The target was the bacterial UPF0235 protein A2521_10465.

Target sequence: MKTANAGDLPASCLVEQQDGTLSLTVHVQPRASRTRLCGLHGNAVKLGITAPPLDGRANDMVIEFLARLFRLPKSALTIKTGHQSRAKILTIRTLSLQEAAGILELALRK

Starting nanobody, numbered sequentially along the chain: QVQLQESGGGLVQAGGSLRLSCAASGSISSDDLMGWYRQAPGKQREFVAISLNGNTFDAGSVKGRFTISRDNAKNTVYLQMNSLEPEDTAVYYCNVKPPSGSYWGQGTQVTVSA

No experiments stand behind the structures or binding outcomes here; all are computed predictions.

The first mutant combined S51D, N55T and F57K in CDR2, and in this model it appeared to leave the binder worse at binding the target. Lys57 formed a salt bridge with the target's Glu105, but gave up the contact that the phenylalanine ring had made with Gly102. Thr55 rested against the target's Leu106 instead of hydrogen bonding to Arg109, and Asp51 found no lasting partner. The new charge pair apparently did not cover the losses.

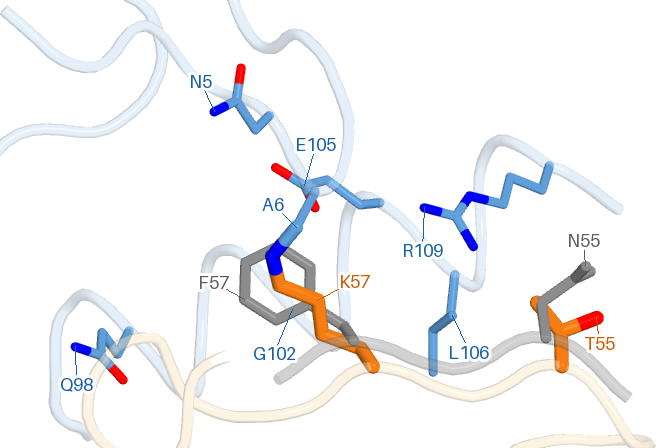
F57K and N55T near the target's Gly102, Glu105, Leu106 and Arg109, with old side chains in gray, new ones in orange and target residues in blue. These views use one predicted model apiece and draw its polar contacts as dashes; some don't hold up in repeat predictions, and the text doesn't count them.

L33I in CDR1 with N53D in CDR2 was worth a look, because it improved predicted binding. Ile33 lay against the target's Arg71 and Ile103, just as leucine had. Asp53 reached the target's Lys110, a natural partner for an acid, where asparagine had made no steady contact. The binder's Asp31 also gained a salt bridge to Lys110, and its Pro98 a backbone hydrogen bond to Arg71. Both replacements were carried forward.

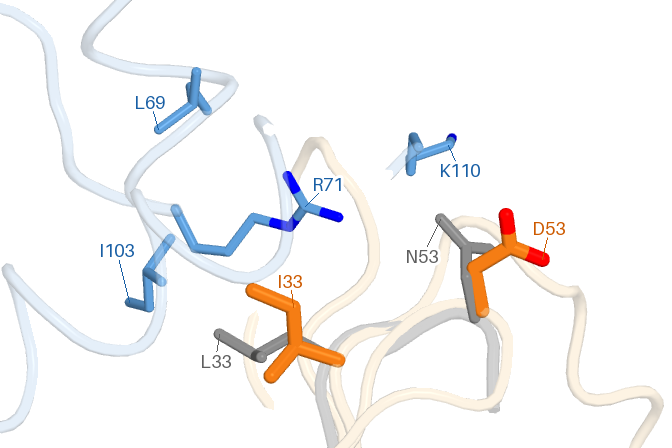
L33I and N53D with the target's Arg71, Ile103 and Lys110.

Modeling suggested that, upon D31Y, L52V and P99W, the binder lost much of its affinity relative to the best design so far. In CDR1, Tyr31 kept neither the backbone hydrogen bond to the target's Arg71 nor the salt bridge to Lys110. The shorter Val52 in CDR2 only grazed the target's Leu106. Trp99 in CDR3 did reach the target's Arg68, but the binder's Asn55, Phe57 and Lys97 each lost a contact.

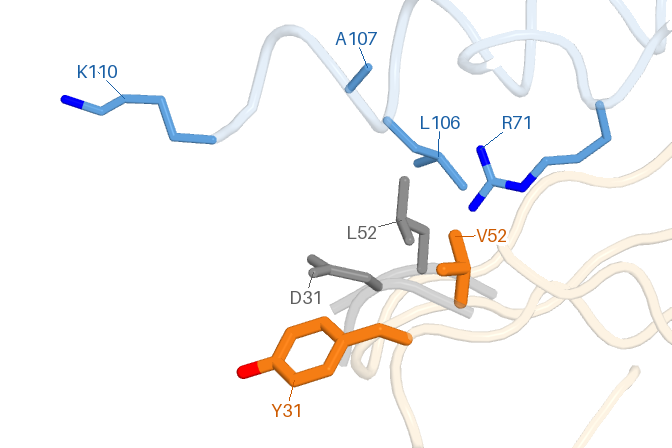
L52V and D31Y with the target's Arg71, Leu106 and Lys110.

D31W, L52I and P99S, at the same positions, appeared in this model to make the binder far worse at binding. Ile52 still met the target's Leu106, and Ser99, like proline, had little contact. Trp31 kept the backbone hydrogen bond to the target's Arg71 but could form no salt bridge with Lys110. The binder's Lys97 and Pro98 both lost backbone hydrogen bonds to Arg71, suggesting that CDR3 sat less well against that target loop.

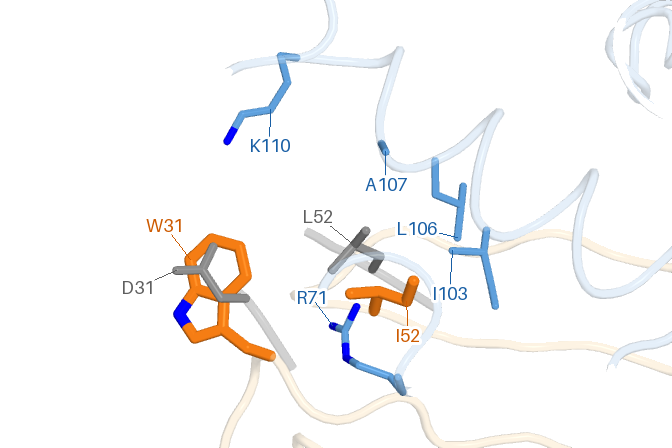
L52I and D31W with the target's Arg71, Leu106 and Lys110.

The mutant with D31R and F57L merited a look, as it hardly moved predicted binding. Arg31 lost the salt bridge to the target's Lys110 but kept the backbone bond to Arg71. Leu57 covered the same helical patch as phenylalanine and added the target's Ala6 and Arg109. The binder shifted, its framework gaining contacts with the target's Gln98 while losing some with Glu99. Gains and losses may have canceled, and neither replacement was kept.

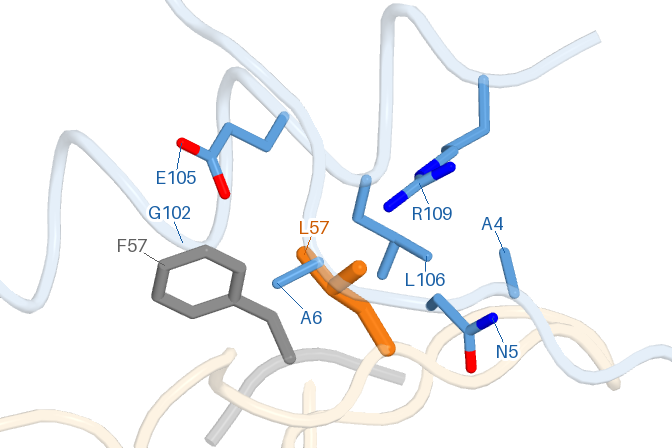
F57L with the target's Ala6, Gly102, Glu105, Leu106 and Arg109.

Upon F57Y and P98A, modeling suggested that the binder lost affinity. Tyr57 kept the ring's contacts and added hydrogen bonds to the backbone of the target's Asn5 and Ala6. In CDR3, however, Ala98 lost proline's backbone bond to the target's Arg71, and neighboring Lys97 lost its own. The binder's Asn55 also left the target's Arg109. These losses may have outweighed the new bonds near the target's N-terminus.

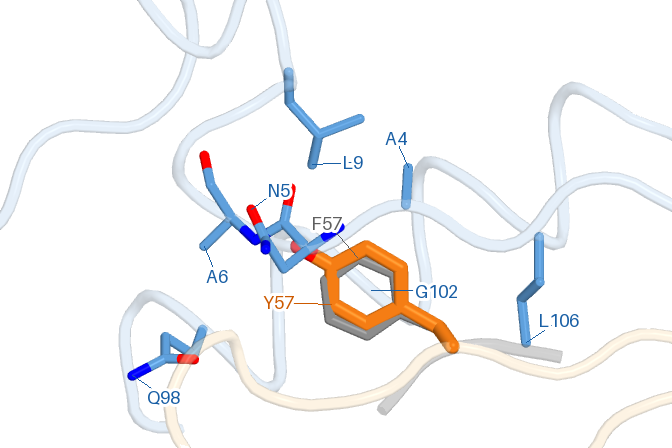
F57Y with the target's Asn5, Ala6, Gly102 and Leu106.

In this model, F57L with P99A appeared to leave the binder no better or worse at binding. Leu57 again spread along the target's helix as far as Arg109, while Ala99 only brushed Arg71. The binder again shifted toward the target's Gln98 at the expense of Glu99, and its Asp31 lost the salt bridge to Lys110. Since both F57L mutants moved this way, the leucine was the likely cause. The best design so far stayed unchanged.

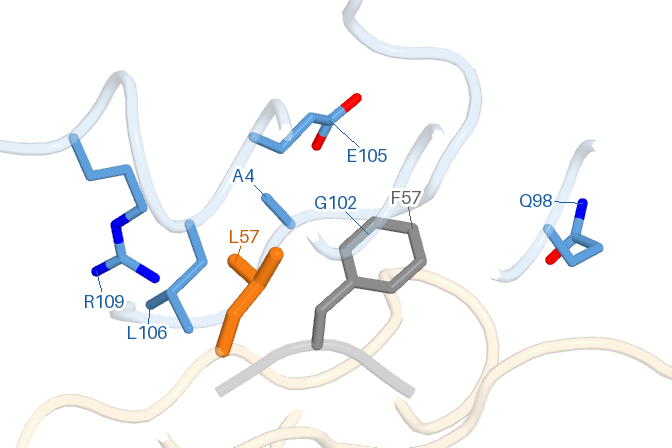
F57L with the target's Gln98, Gly102, Glu105, Leu106 and Arg109.

L52R, T56S and P99L were of interest because together they left predicted binding about where it was. Arg52 lay along the target's Leu106 and Ala107, but brought its positive charge close to Arg71. Ser56 in CDR2 was as peripheral as threonine had been. Leu99 settled against the target's Arg68, which proline had scarcely reached, while the binder's Asp31 lost its salt bridge to Lys110. Nothing was carried forward.

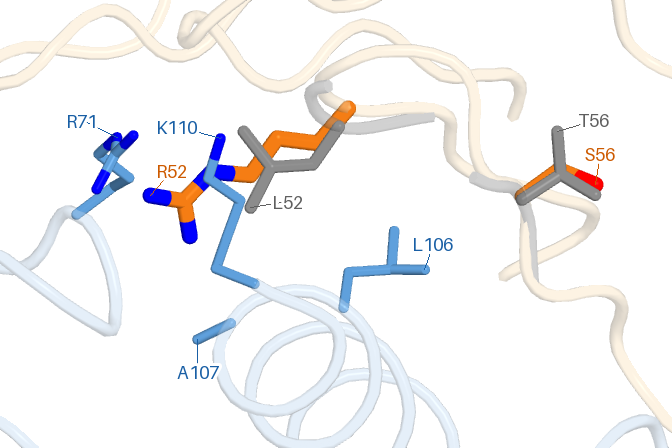
L52R and T56S with the target's Arg71, Leu106, Ala107 and Lys110.

Modeling suggested that, upon L52R, P98I and P99L, the binder gained affinity. This time Arg52 hydrogen bonded to the backbone of the target's Leu69, and Leu99 lay against both Arg68 and Arg71. The binder's Asp31 and Asp32 formed salt bridges with Arg71, perhaps offsetting the nearby charge of Arg52. Ile98 made little contact, and backbone bonds from binder positions 97 and 98 disappeared, so any benefit from isoleucine was probably indirect. This became the best design so far.

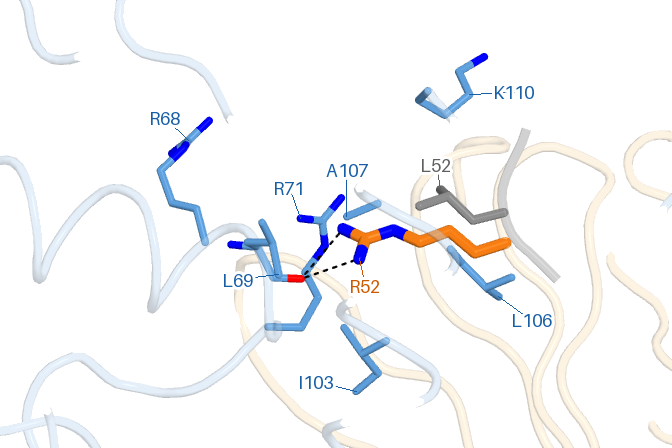
L52R with the target's Leu69, Arg71 and Leu106.

In this model, D31G, G54R and K97R appeared to leave the binder much worse at binding. Gly31 kept the backbone bond to the target's Arg71 but lost the salt bridge. Arg54 in CDR2 found no partner, and Arg97 reproduced lysine's contact with the target's Arg71 and salt bridge with Glu99. The framework's Gly60 lost its bond to the target's Gln98. Extra positive charge near a basic surface may have hurt, though the contacts hardly explained so large a drop.

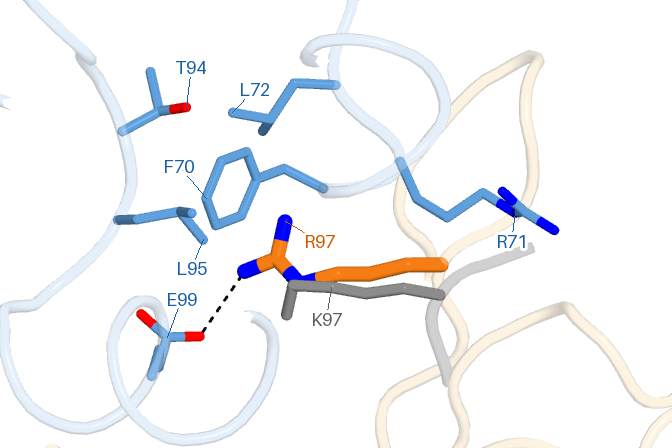
K97R with the target's Phe70, Arg71, Leu95 and Glu99.

N55L with F57Y in CDR2 deserved a look, because it strengthened predicted binding. By now Asn55 had only skimmed the target, whereas Leu55 nestled against the target's Arg109 and Lys110, whose long carbon stems can suit a hydrophobic neighbor. Tyr57 covered the target's Gly102, Glu105 and Leu106 as phenylalanine had. The binder's Arg52 and Gly60 each lost a contact. Leucine made the more visible difference, but the two were not tested separately, and both were kept.

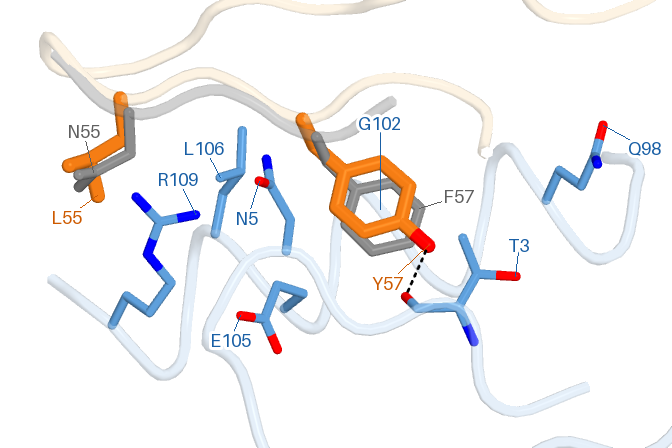
F57Y and N55L with the target's Gly102, Glu105, Leu106 and Arg109.

Upon D32A and Y57F, the binder lost affinity, according to the modeling. Ala32 in CDR1 could not keep the salt bridge to the target's Arg71. Phe57 picked up contacts with the target's Ala4, Asn5 and Ala6, but the binder shifted. Its Asp31 lost the other salt bridge to Arg71, Arg52 lost its bond to Leu69 and approached the like-charged Lys110, and Thr56 lost a backbone bond to Arg109. The acidic pair may have helped hold the binder in position.

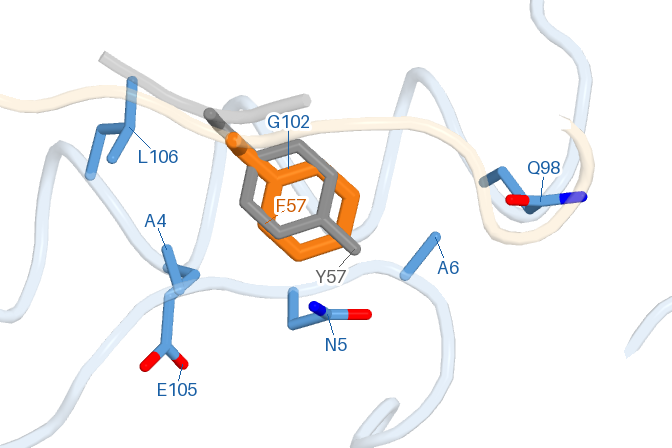
Y57F with the target's Ala4, Asn5, Ala6, Gly102 and Leu106.

I50W, D53E and I98W appeared, in this model, to leave the binder far worse at binding. The mutant could not be placed reliably on the target, so its contacts were unknown. In CDR2, Ile50 had fitted against the target's Gly102, Ile103 and Leu106, and Asp53 had paired with Lys110; Ile98 had been marginal. Tryptophan may have been too bulky for the site of Ile50, although the other replacements could have contributed.

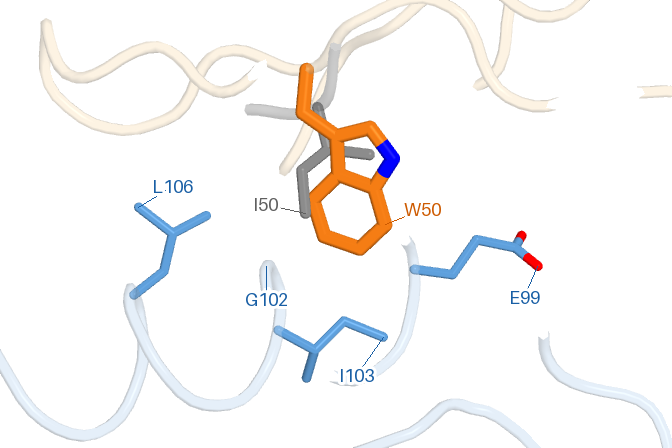
I50W with the target's Gly102, Ile103 and Leu106.

D53R with D58G was worth examining, because it impaired predicted binding. Asp53 had rested against the target's Lys110 and formed a salt bridge with it, whereas Arg53 made no stable contact. Position 58, also in CDR2, had no steady partner before or after. Reversing the charge opposite the lysine was the likelier explanation.

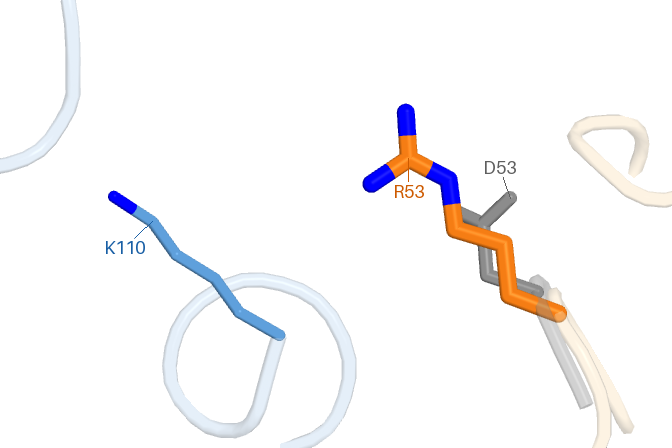
D53R with the target's Lys110.

Modeling suggested that, upon R52H and D58E, the binder lost a great deal of affinity. The shorter His52 gave up arginine's packing and hydrogen bond with the target's Leu69, and Glu58 stayed out of contact. The binder's Asp32 lost its salt bridge to the target's Arg71, and Leu55 traded Arg109 for Leu106. Arginine's reach to the target backbone seemed to matter more than any repulsion from Arg71.

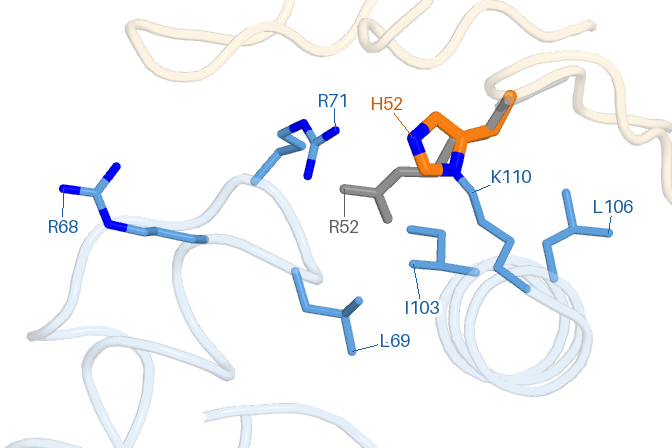
R52H with the target's Leu69, Arg71, Leu106 and Lys110.

In this model, Y57L and L99E appeared to make the binder worse at binding. Leu57 met the same target residues as tyrosine. Glu99 in the binder lost leucine's packing against the target's Arg68 and Arg71 and, despite its opposite charge, formed no salt bridge with either. The binder's Ile33 also slipped off Arg71. As leucine at position 57 had been tolerated earlier, the glutamate was the more probable cause.

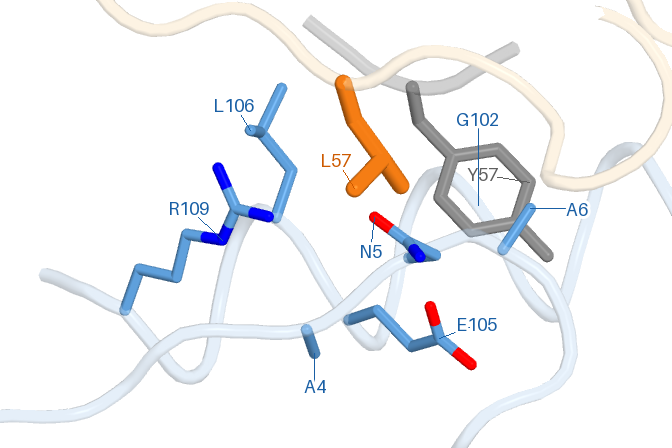
Y57L with the target's Gly102, Glu105 and Leu106.

I33E with T56D warranted a look, because it sharply weakened predicted binding. No dependable binding arrangement emerged. Ile33 had lain against the target's Arg71 and hydrophobic Ile103, and the backbone of Thr56 had hydrogen bonded to Arg109. Burying a charge beside Ile103 would plausibly be costly even with an arginine nearby, but the two replacements could not be separated.

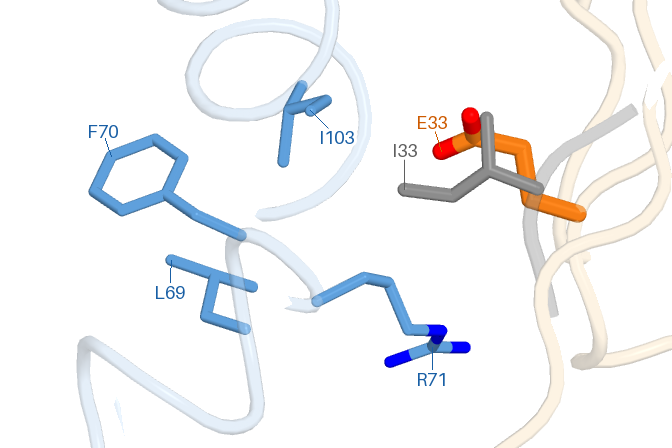
I33E with the target's Leu69, Phe70, Arg71 and Ile103.

The best design overall carried L33I, L52R, N53D, N55L, F57Y, P98I and P99L. It was predicted to bind far better than the starting nanobody, with a confidently modeled interface.

Final sequence: QVQLQESGGGLVQAGGSLRLSCAASGSISSDDIMGWYRQAPGKQREFVAISRDGLTYDAGSVKGRFTISRDNAKNTVYLQMNSLEPEDTAVYYCNVKILSGSYWGQGTQVTVSA

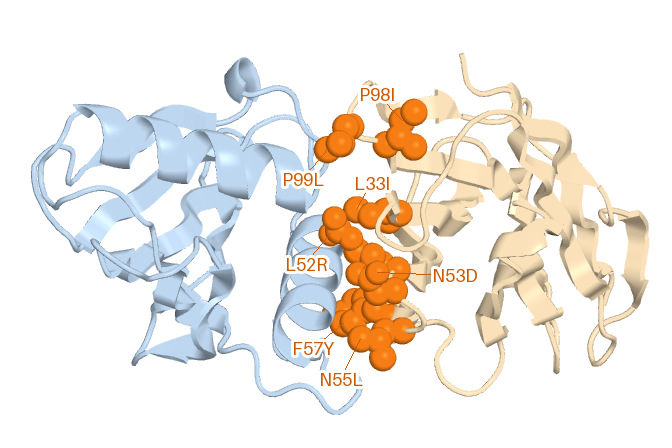
The final complex, with the target in pale blue, the binder in pale orange and side chains that differ from the start as orange spheres.

The predictions favored a hydrophobic center on the binder, with Ile33 and Ile50 against the target's Ile103, and Ile50 and Tyr57 over Gly102 and Leu106. Phenylalanine and leucine were also accommodated at position 57. Around that center, they favored acids at binder positions 31 and 32 facing the target's Arg71, aspartate at 53 facing Lys110, and arginine at 52 reaching the backbone of Leu69. Leucines at 55 and 99 suited the target's long basic side chains, Arg109 and Lys110 for the first and Arg68 and Arg71 for the second. The binder's Tyr37, Phe47 and Lys97 held the target's Gln98 and Glu99.

The predictions disfavored mutants with an acid at binder position 33 or 99, tryptophan at 50, histidine at 52, arginine at 53, lysine at 57, or an aromatic residue or glycine at 31. Every replacement came with others, so these preferences remain inferences. Overall, the modeling favored acids where they could actually pair with this target's basic residues, and nonpolar side chains where the binder lay along them.